# Shaping an antibody against a Sphingomonas protein

The target is a STAS/SEC14 domain-containing protein from Sphingomonas. Its binding site is largely helical, with a few loop residues alongside.

Target: MYSITTEPARKLVRLKLMGMLSREQVAALYHEEHLAIRAMHCRPGDHLCIVDLTECPLQLQDVANAFQLGIKSDAKAKRLAMFTGQALGRMQARRIARERDEVMIFERREEAEAWLFADEARSAA

Starting antibody Fv: VH: EVQLVESGGGVVQPGRSLRLSCAASGFTISDSDMHWVRQAPGRGLEWVAVIWVIFDVQHYVDSVKGRFTISRDNSKNTLYLQMNSLRAEDTAVYFCASINLLDPENFDYWGQGTLVTVSS VL: DIQMTQSPSSLSASVGDRVTITCRASQSGISIVNWYQQKPGKAPNLLIFAFSDLQSGVPSRFSGSGSGTEFTLTISSLQPEDFAAYYCLQLTAYPNTFGQGTRLEIK

The predicted pose of the binder on its target:
């Protein structure tokens, strides 16, 4: 199961993954993400993305492969943060996203948000 | 110098089959969602089908479900529409189109169409 | 299915006029609407994507706006080459759907 929400003023996509996914859900997730990015009028590299993996167990290999294939066609973000407290979950996320330089993986939500919104923090200082 | 060239149209009797082809050059069809759109003579545009980049997921307009199949052969850079159990209301010019939600400036391309006429 | 009701169905106008064409969606939540121009015997050409973004190479006299259920294409100063049919296409929901079209004639 997954959810997608946006914050257009921040050009932000919020994605949460929950439980075991199917290949069909992975395809739908990428398509809905593309709709969300387009609805914010973002060009490639404009948007921010945060992925909550805290309720996402280690996925079976066929689903992990599906994510890996999908990420090749996915829109490049300005920055994309993922977070989970589970070490094996972080290892799987790094393997899936290893070809994307704009992706960082964190243990905690606060660390992910601090990195993701660094431009806002710099302007406030 | 992107080109999409449709072929395989013609005159057929109701109940027969045709396969349309759309040969692409100047871009790779696996990089964009590919669509078929049709236009009956003197009528407006009607969306028919899509095949997604992501896992070749397919969607169809209800009037063609179970009769038409969209597919592609990436090694030939070619999109197909298999049309079975053709009906008179399927008579139209069929366009293939690349329509990309993420980068429409680089991936909105259309062919010039191929005519399918279904008549007894 | 989302119906896109396009109006007017045909329109005559003079060079220099401001022209407005509207598509109304049968449901709310439509966020991705493209506008296409089609000249006789030719394939459609993209003018506007995501209801308001101008395609590269399209003259700035074309603009799009809208939200919710109502989407508008505007030509601010009609030119002779703008004689064509115009279609909206929603890409938010499947099946994707076109409006019925608007034939624009220049007098």

Every structure and binding verdict here comes from computation rather than experiment. H: and L: mark the antibody's heavy and light chains, each numbered sequentially. Unprefixed residues, such as H31 or L35, belong to the target. Each round is compared with the working design, the best so far.

## Round 1

Problem. L:I32 in CDR-L1 packs against R38 and A39, while L:D53 in CDR-L2 forms a salt bridge with R38 and a hydrogen bond with H41. Would you expect L:I32V/L:D53G to loosen the antibody's hold?

Solution. No, the predicted hold tightens, and both mutations stay. Valine meets L35 and R38, while glycine only grazes H41. The heavy chain gains contact with H34 and P44, so a shifted fit may outweigh the lost salt bridge.

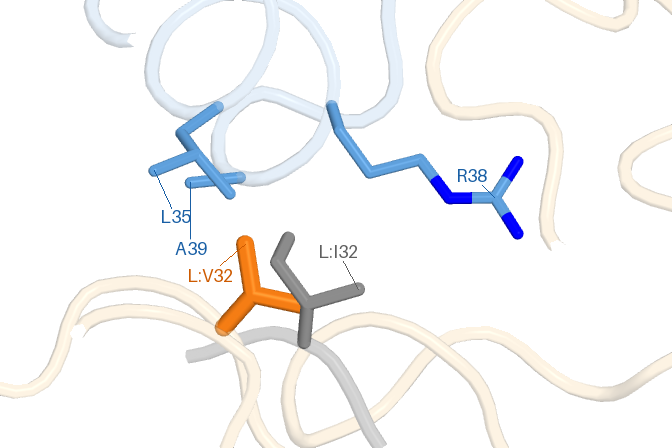
L:I32V beside L35, R38 and A39, with the old side chain gray, the new one orange and target residues blue. Only one of the repeated predictions is pictured each time, with dashes for its possible hydrogen bonds; some don't hold up in repeat predictions, and the text doesn't count them.

## Round 2

Problem. In CDR-H2, H:W52 lies against A27, A28 and H31, and H:I54 against A27, Y30 and H34. How is binding affected by H:W52L/H:I54G?

Solution. Very negatively, the prediction says, and the pair is dropped. No reliable placement emerges. Shrinking both side chains may strip away too much hydrophobic surface.

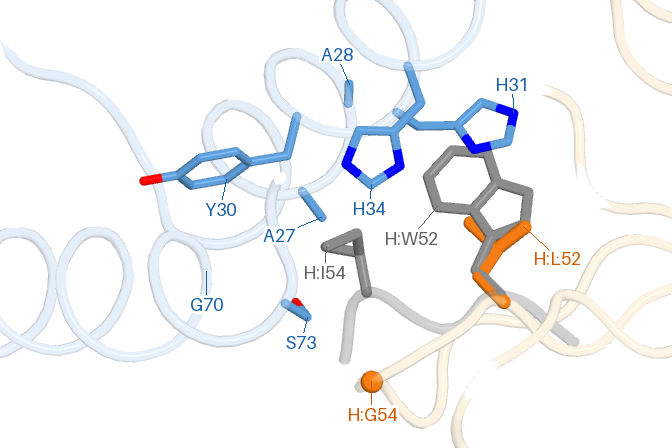
H:W52L/H:I54G laid onto the earlier pose, near A27, Y30, H31 and H34.

## Round 3

Problem. H:D33 in CDR-H1 brushes H31, which H:W52 also contacts. H:D33S/H:W52L: keep or toss?

Solution. Toss; predicted binding worsens greatly. The pose is again uncertain, so contacts cannot explain the loss. Both rounds share H:W52L, but neither tests it alone.

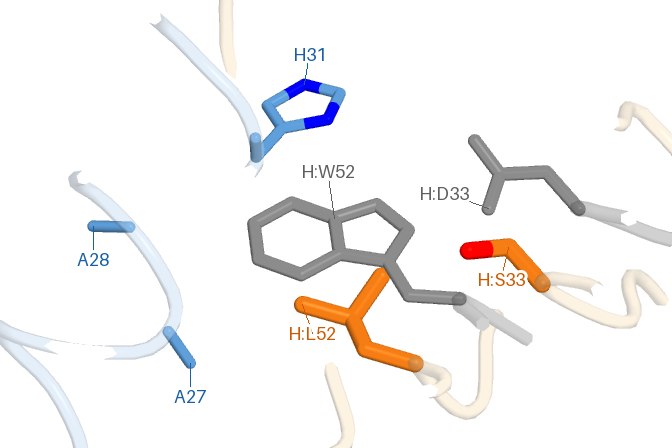
H:D33S/H:W52L with A27, A28 and H31.

## Round 4

Problem. L:V32 touches L35 and R38, and L:P95 in CDR-L3 has no lasting target contact. Briefly: L:V32I/L:P95Q and binding?

Solution. A large predicted improvement, and both are carried forward. The restored isoleucine has the same partners as valine, and glutamine stays off the target. L:S31 and L:L91 now reach L35, and H:F107 reaches R38. Removing proline may let the loops settle differently, though neither mutation is isolated.

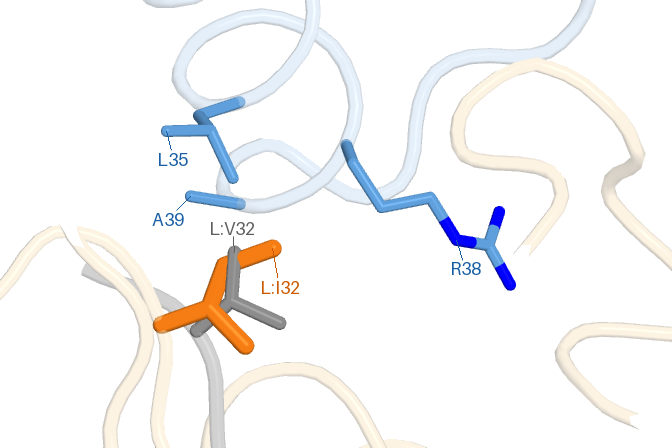
L:V32I beside L35, R38 and A39.

## Round 5

Problem. H:D103 in CDR-H3 skims R38, and the framework residue L:F49 rests on R38 and H41. Should H:D103A/L:F49K be avoided?

Solution. Yes, predicted binding drops. Alanine makes no consistent contact, lysine puts positive charge beside R38, and the H:E105 salt bridge to R43 disappears. Removing an acid while adding a base probably suits this arginine-bearing patch poorly.

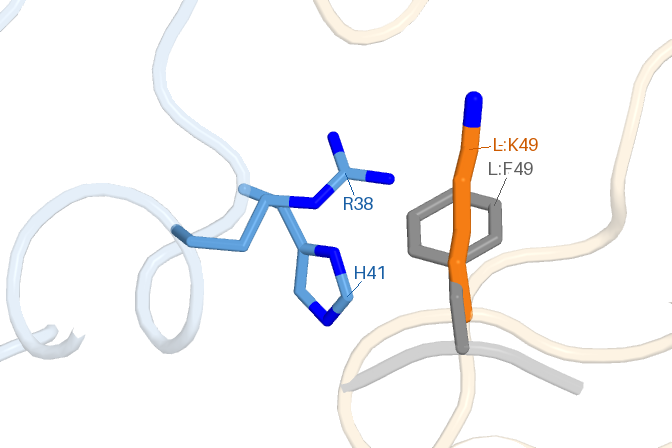
L:F49K beside R38 and H41.

## Round 6

Problem. H:F107 in CDR-H3 contacts R38, and the backbone of L:A50 in CDR-L2 hydrogen-bonds to H41. Would H:F107W/L:A50W be a step backward?

Solution. Yes, a large one in the model. L:W50 packs against R38 and H41 without the hydrogen bond, and H:W107 hardly reaches R38. CDR-H3 loses contact with P44 and A75, suggesting that the added bulk displaces it.

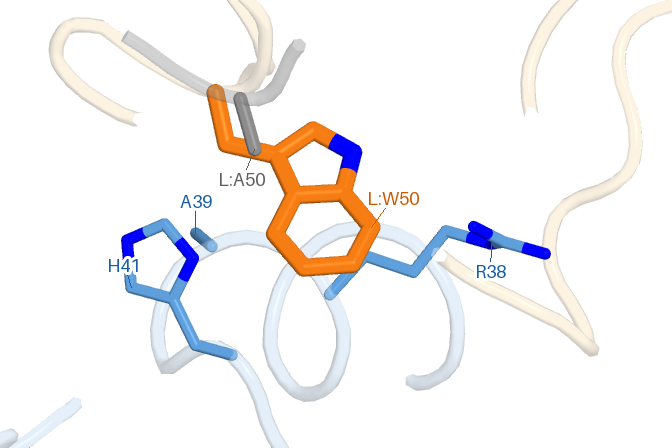
L:A50W beside R38, A39 and H41.

## Round 7

Problem. L:S31 in CDR-L1 and L:L91 in CDR-L3 both touch L35. Would you expect L:S31R/L:L91I to weaken the grip?

Solution. No, the predicted grip is about the same, and the working design stands. Both retain L35, and arginine adds a salt bridge to E32. Such bridges may gain little when they compete with water.

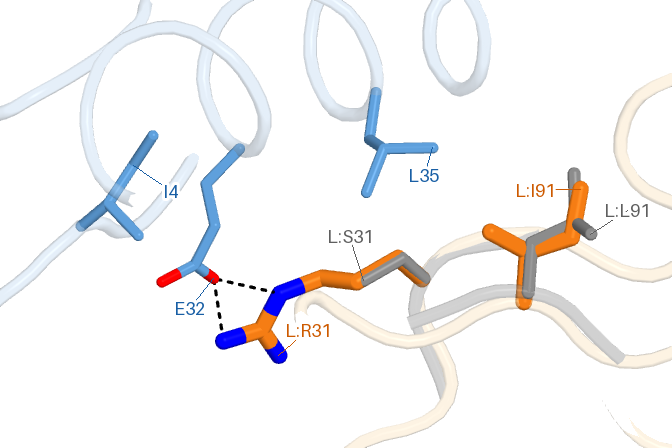
L:S31R/L:L91I with I4, E32 and L35.

## Round 8

Problem. H:F55 in CDR-H2 nestles among R23, V26, A27, A66, L69 and G70, while L:I32 meets L35 and R38. How does H:F55N/L:I32Y affect binding?

Solution. Predicted binding falls sharply, so both are discarded. Tyrosine keeps isoleucine's partners, but asparagine only brushes A27, A66 and L69. Leaving this mostly nonpolar patch uncovered is the likely cost, although tyrosine's bulk may contribute.

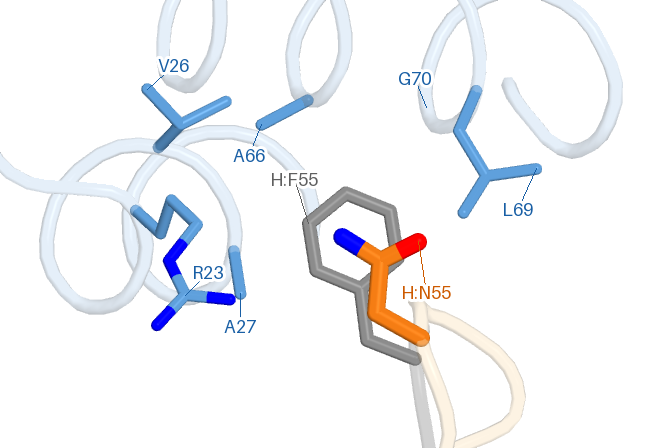
H:F55N among R23, V26, A27, A66, L69 and G70.

## Round 9

Problem. H:I54 contacts A27, Y30 and H34, and H:L101 in CDR-H3 contacts H34 and L35. H:I54M/H:L101Y: keep or toss?

Solution. Toss; modelled binding worsens. Methionine trades H34 for G70, which H:F55 loses, and tyrosine additionally reaches H31. The longer side chains may crowd their neighbors.

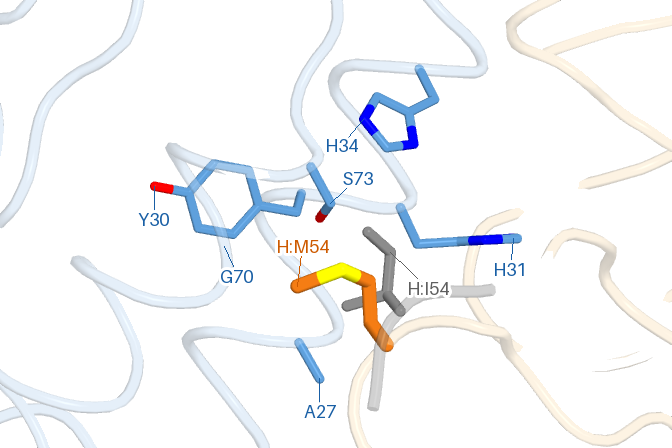
H:I54M near A27, Y30, H34 and G70.

## Round 10

Problem. H:W52 packs against A27, A28 and H31, also hydrogen-bonding to H31. L:A93 in CDR-L3 touches E32. Briefly: H:W52L/L:A93V and binding?

Solution. Predicted binding improves, and both join the working design. Leucine keeps only its H31 packing, while valine covers A28 as well as E32. CDR-H3 gains backbone hydrogen bonds to R38 and R43. Valine may take over some of tryptophan's role. Given rounds 2 and 3, the effect of H:W52L seems to depend on the surrounding sequence.

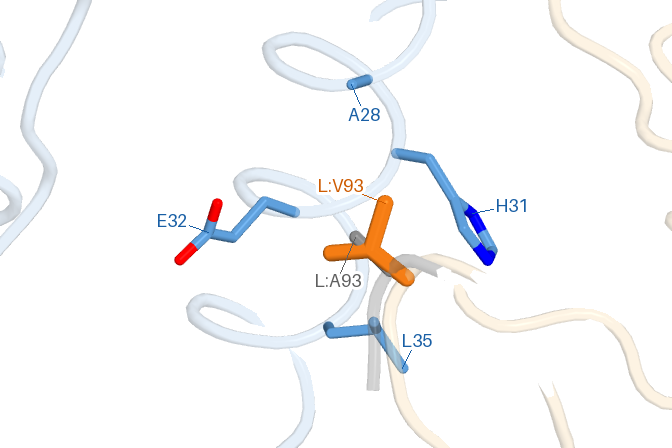
L:A93V near A28, H31, E32 and L35.

## Round 11

Problem. H:L52 rests on H31, and L:L91 on L35. Should H:L52F/L:L91Y be avoided?

Solution. Yes, computed binding drops steeply. Each ring keeps its predecessor's partner, but the backbone hydrogen bonds from H:N100 to R38 and H:P104 to R43 vanish. Since H:52 has already accommodated tryptophan, crowding at L:91 is a plausible but unproven cause.

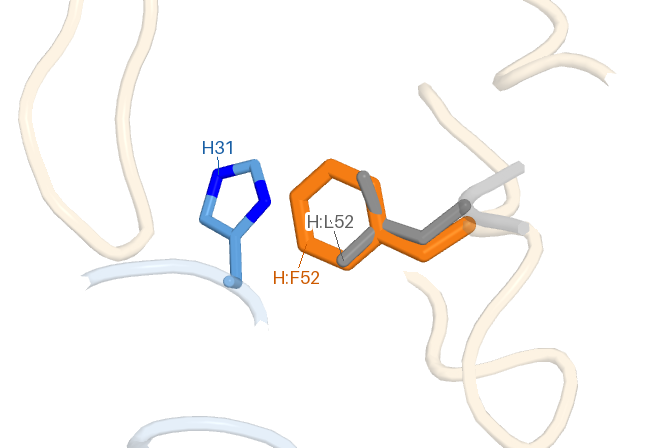
H:L52F beside H31.

## Round 12

Problem. H:V53 in CDR-H2 touches S73, and H:L102 in CDR-H3 touches H34 and A75. Would H:V53Q/H:L102Q be a step backward?

Solution. No, the prediction is more like standing still, and neither is adopted. H:Q53 makes only glancing contact. H:Q102 keeps leucine's partners, adds D74 and hydrogen-bonds to the backbone of S73 and A75, perhaps offsetting the lost hydrophobic packing.

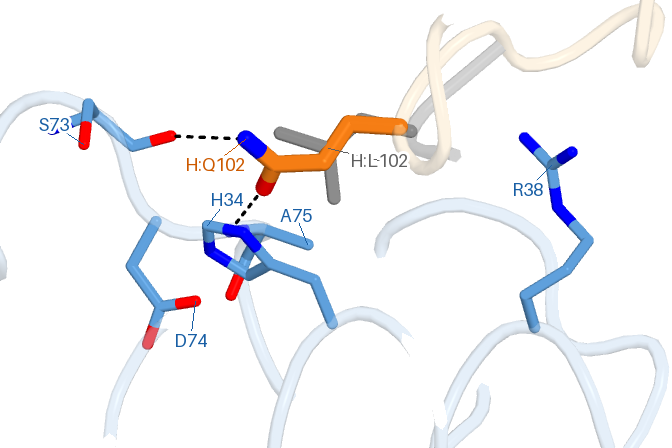
H:L102Q near H34, S73, D74 and A75.

## Round 13

Problem. H:D33 lightly touches H31, and H:D103 lightly touches R38. Would you expect H:D33S/H:D103W to loosen the hold?

Solution. Yes, it loosens in the model, and the pair is rejected. Serine has no stable contact. Tryptophan lies against R43 and P44, but nearby backbone hydrogen bonds to R38 and R43 are lost. As in rounds 3 and 5, the aspartates may matter through charge or loop shape.

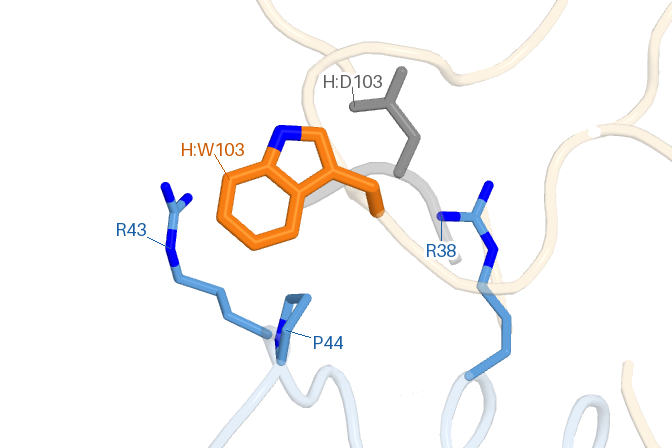
H:D103W near R38, R43 and P44.

## Round 14

Problem. L:S31 contacts L35, and L:S52 in CDR-L2 grazes H41. How is binding affected by L:S31R/L:S52N?

Solution. Hardly at all, by prediction, so the working design remains. Arginine again pairs with E32 and also hydrogen-bonds to the I4 backbone, while asparagine hydrogen-bonds to H41. Losing the H:P104 bond to R43 may cancel these gains.

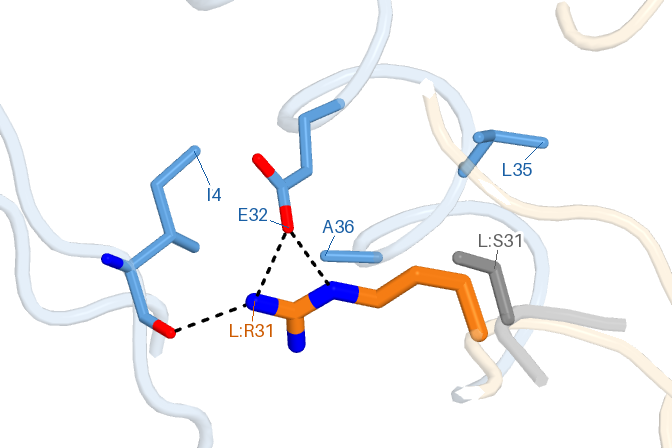
L:S31R near I4, E32, L35 and A36.

## Round 15

Problem. L:F49 lies against H41, which L:S52 only skims. L:F49Q/L:S52Y: keep or toss?

Solution. Either, as predicted binding barely changes; the working design is retained. Glutamine hydrogen-bonds to R38 and tyrosine covers H41, while H:N106 lets go of R38. The contacts seem simply to change hands.

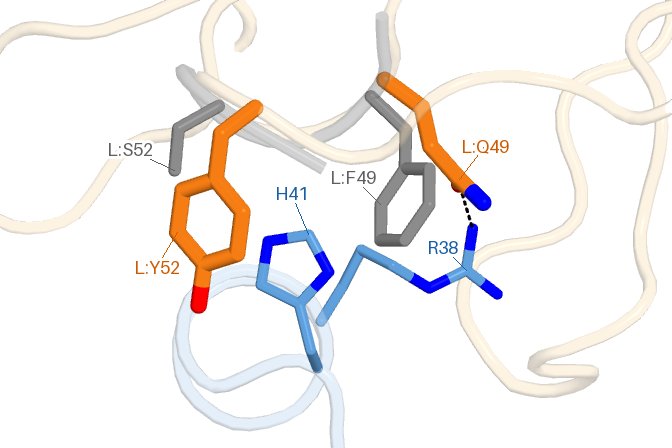
L:F49Q/L:S52Y beside R38 and H41.

## What the target wants

The best design comes from round 10 and carries H:W52L/L:D53G/L:A93V/L:P95Q. Its interface is confidently modelled, and its predicted binding is far better than the start's.

Final design: VH: EVQLVESGGGVVQPGRSLRLSCAASGFTISDSDMHWVRQAPGRGLEWVAVILVIFDVQHYVDSVKGRFTISRDNSKNTLYLQMNSLRAEDTAVYFCASINLLDPENFDYWGQGTLVTVSS VL: DIQMTQSPSSLSASVGDRVTITCRASQSGISIVNWYQQKPGKAPNLLIFAFSGLQSGVPSRFSGSGSGTEFTLTISSLQPEDFAAYYCLQLTVYQNTFGQGTRLEIK

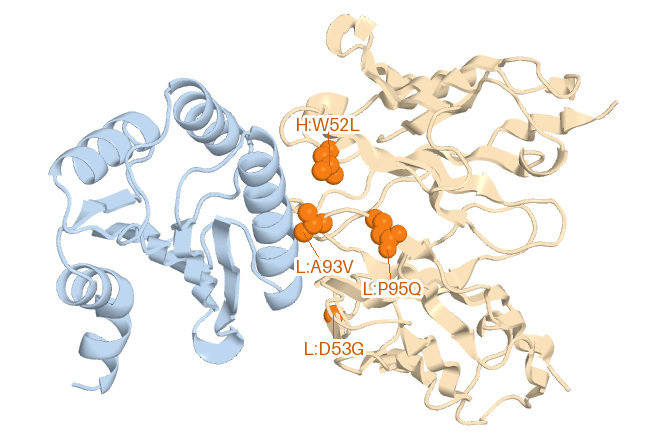
The final complex, with the target pale blue, the antibody pale orange and side chains that differ from the start as orange spheres.

Because mutations come in pairs, lessons about single positions are inferences. The predictions favor a large hydrophobic side chain at H:55, against V26, A27, A66, L69 and G70. They also favor branched aliphatic side chains along the helix from A27 to A39, at H:54, H:101, L:32, L:91 and L:93. Leucine at H:52 suits H31 when L:V93 covers A28.

Around R38, H41 and R43, they favor neutral or acidic partners: H:E105 for a salt bridge, H:N106 and the CDR-H3 backbone for hydrogen bonds, and a small L:A50. H:D33 and H:D103 appear worth keeping despite their faint contacts.

The models argue against positive charge beside R38, a small polar residue at H:55, and bulky rings at L:32, L:50, L:91, H:101 or H:103. Extra polar contacts from L:31, L:49, L:52 or H:102 can be tolerated but bring no clear predicted gain.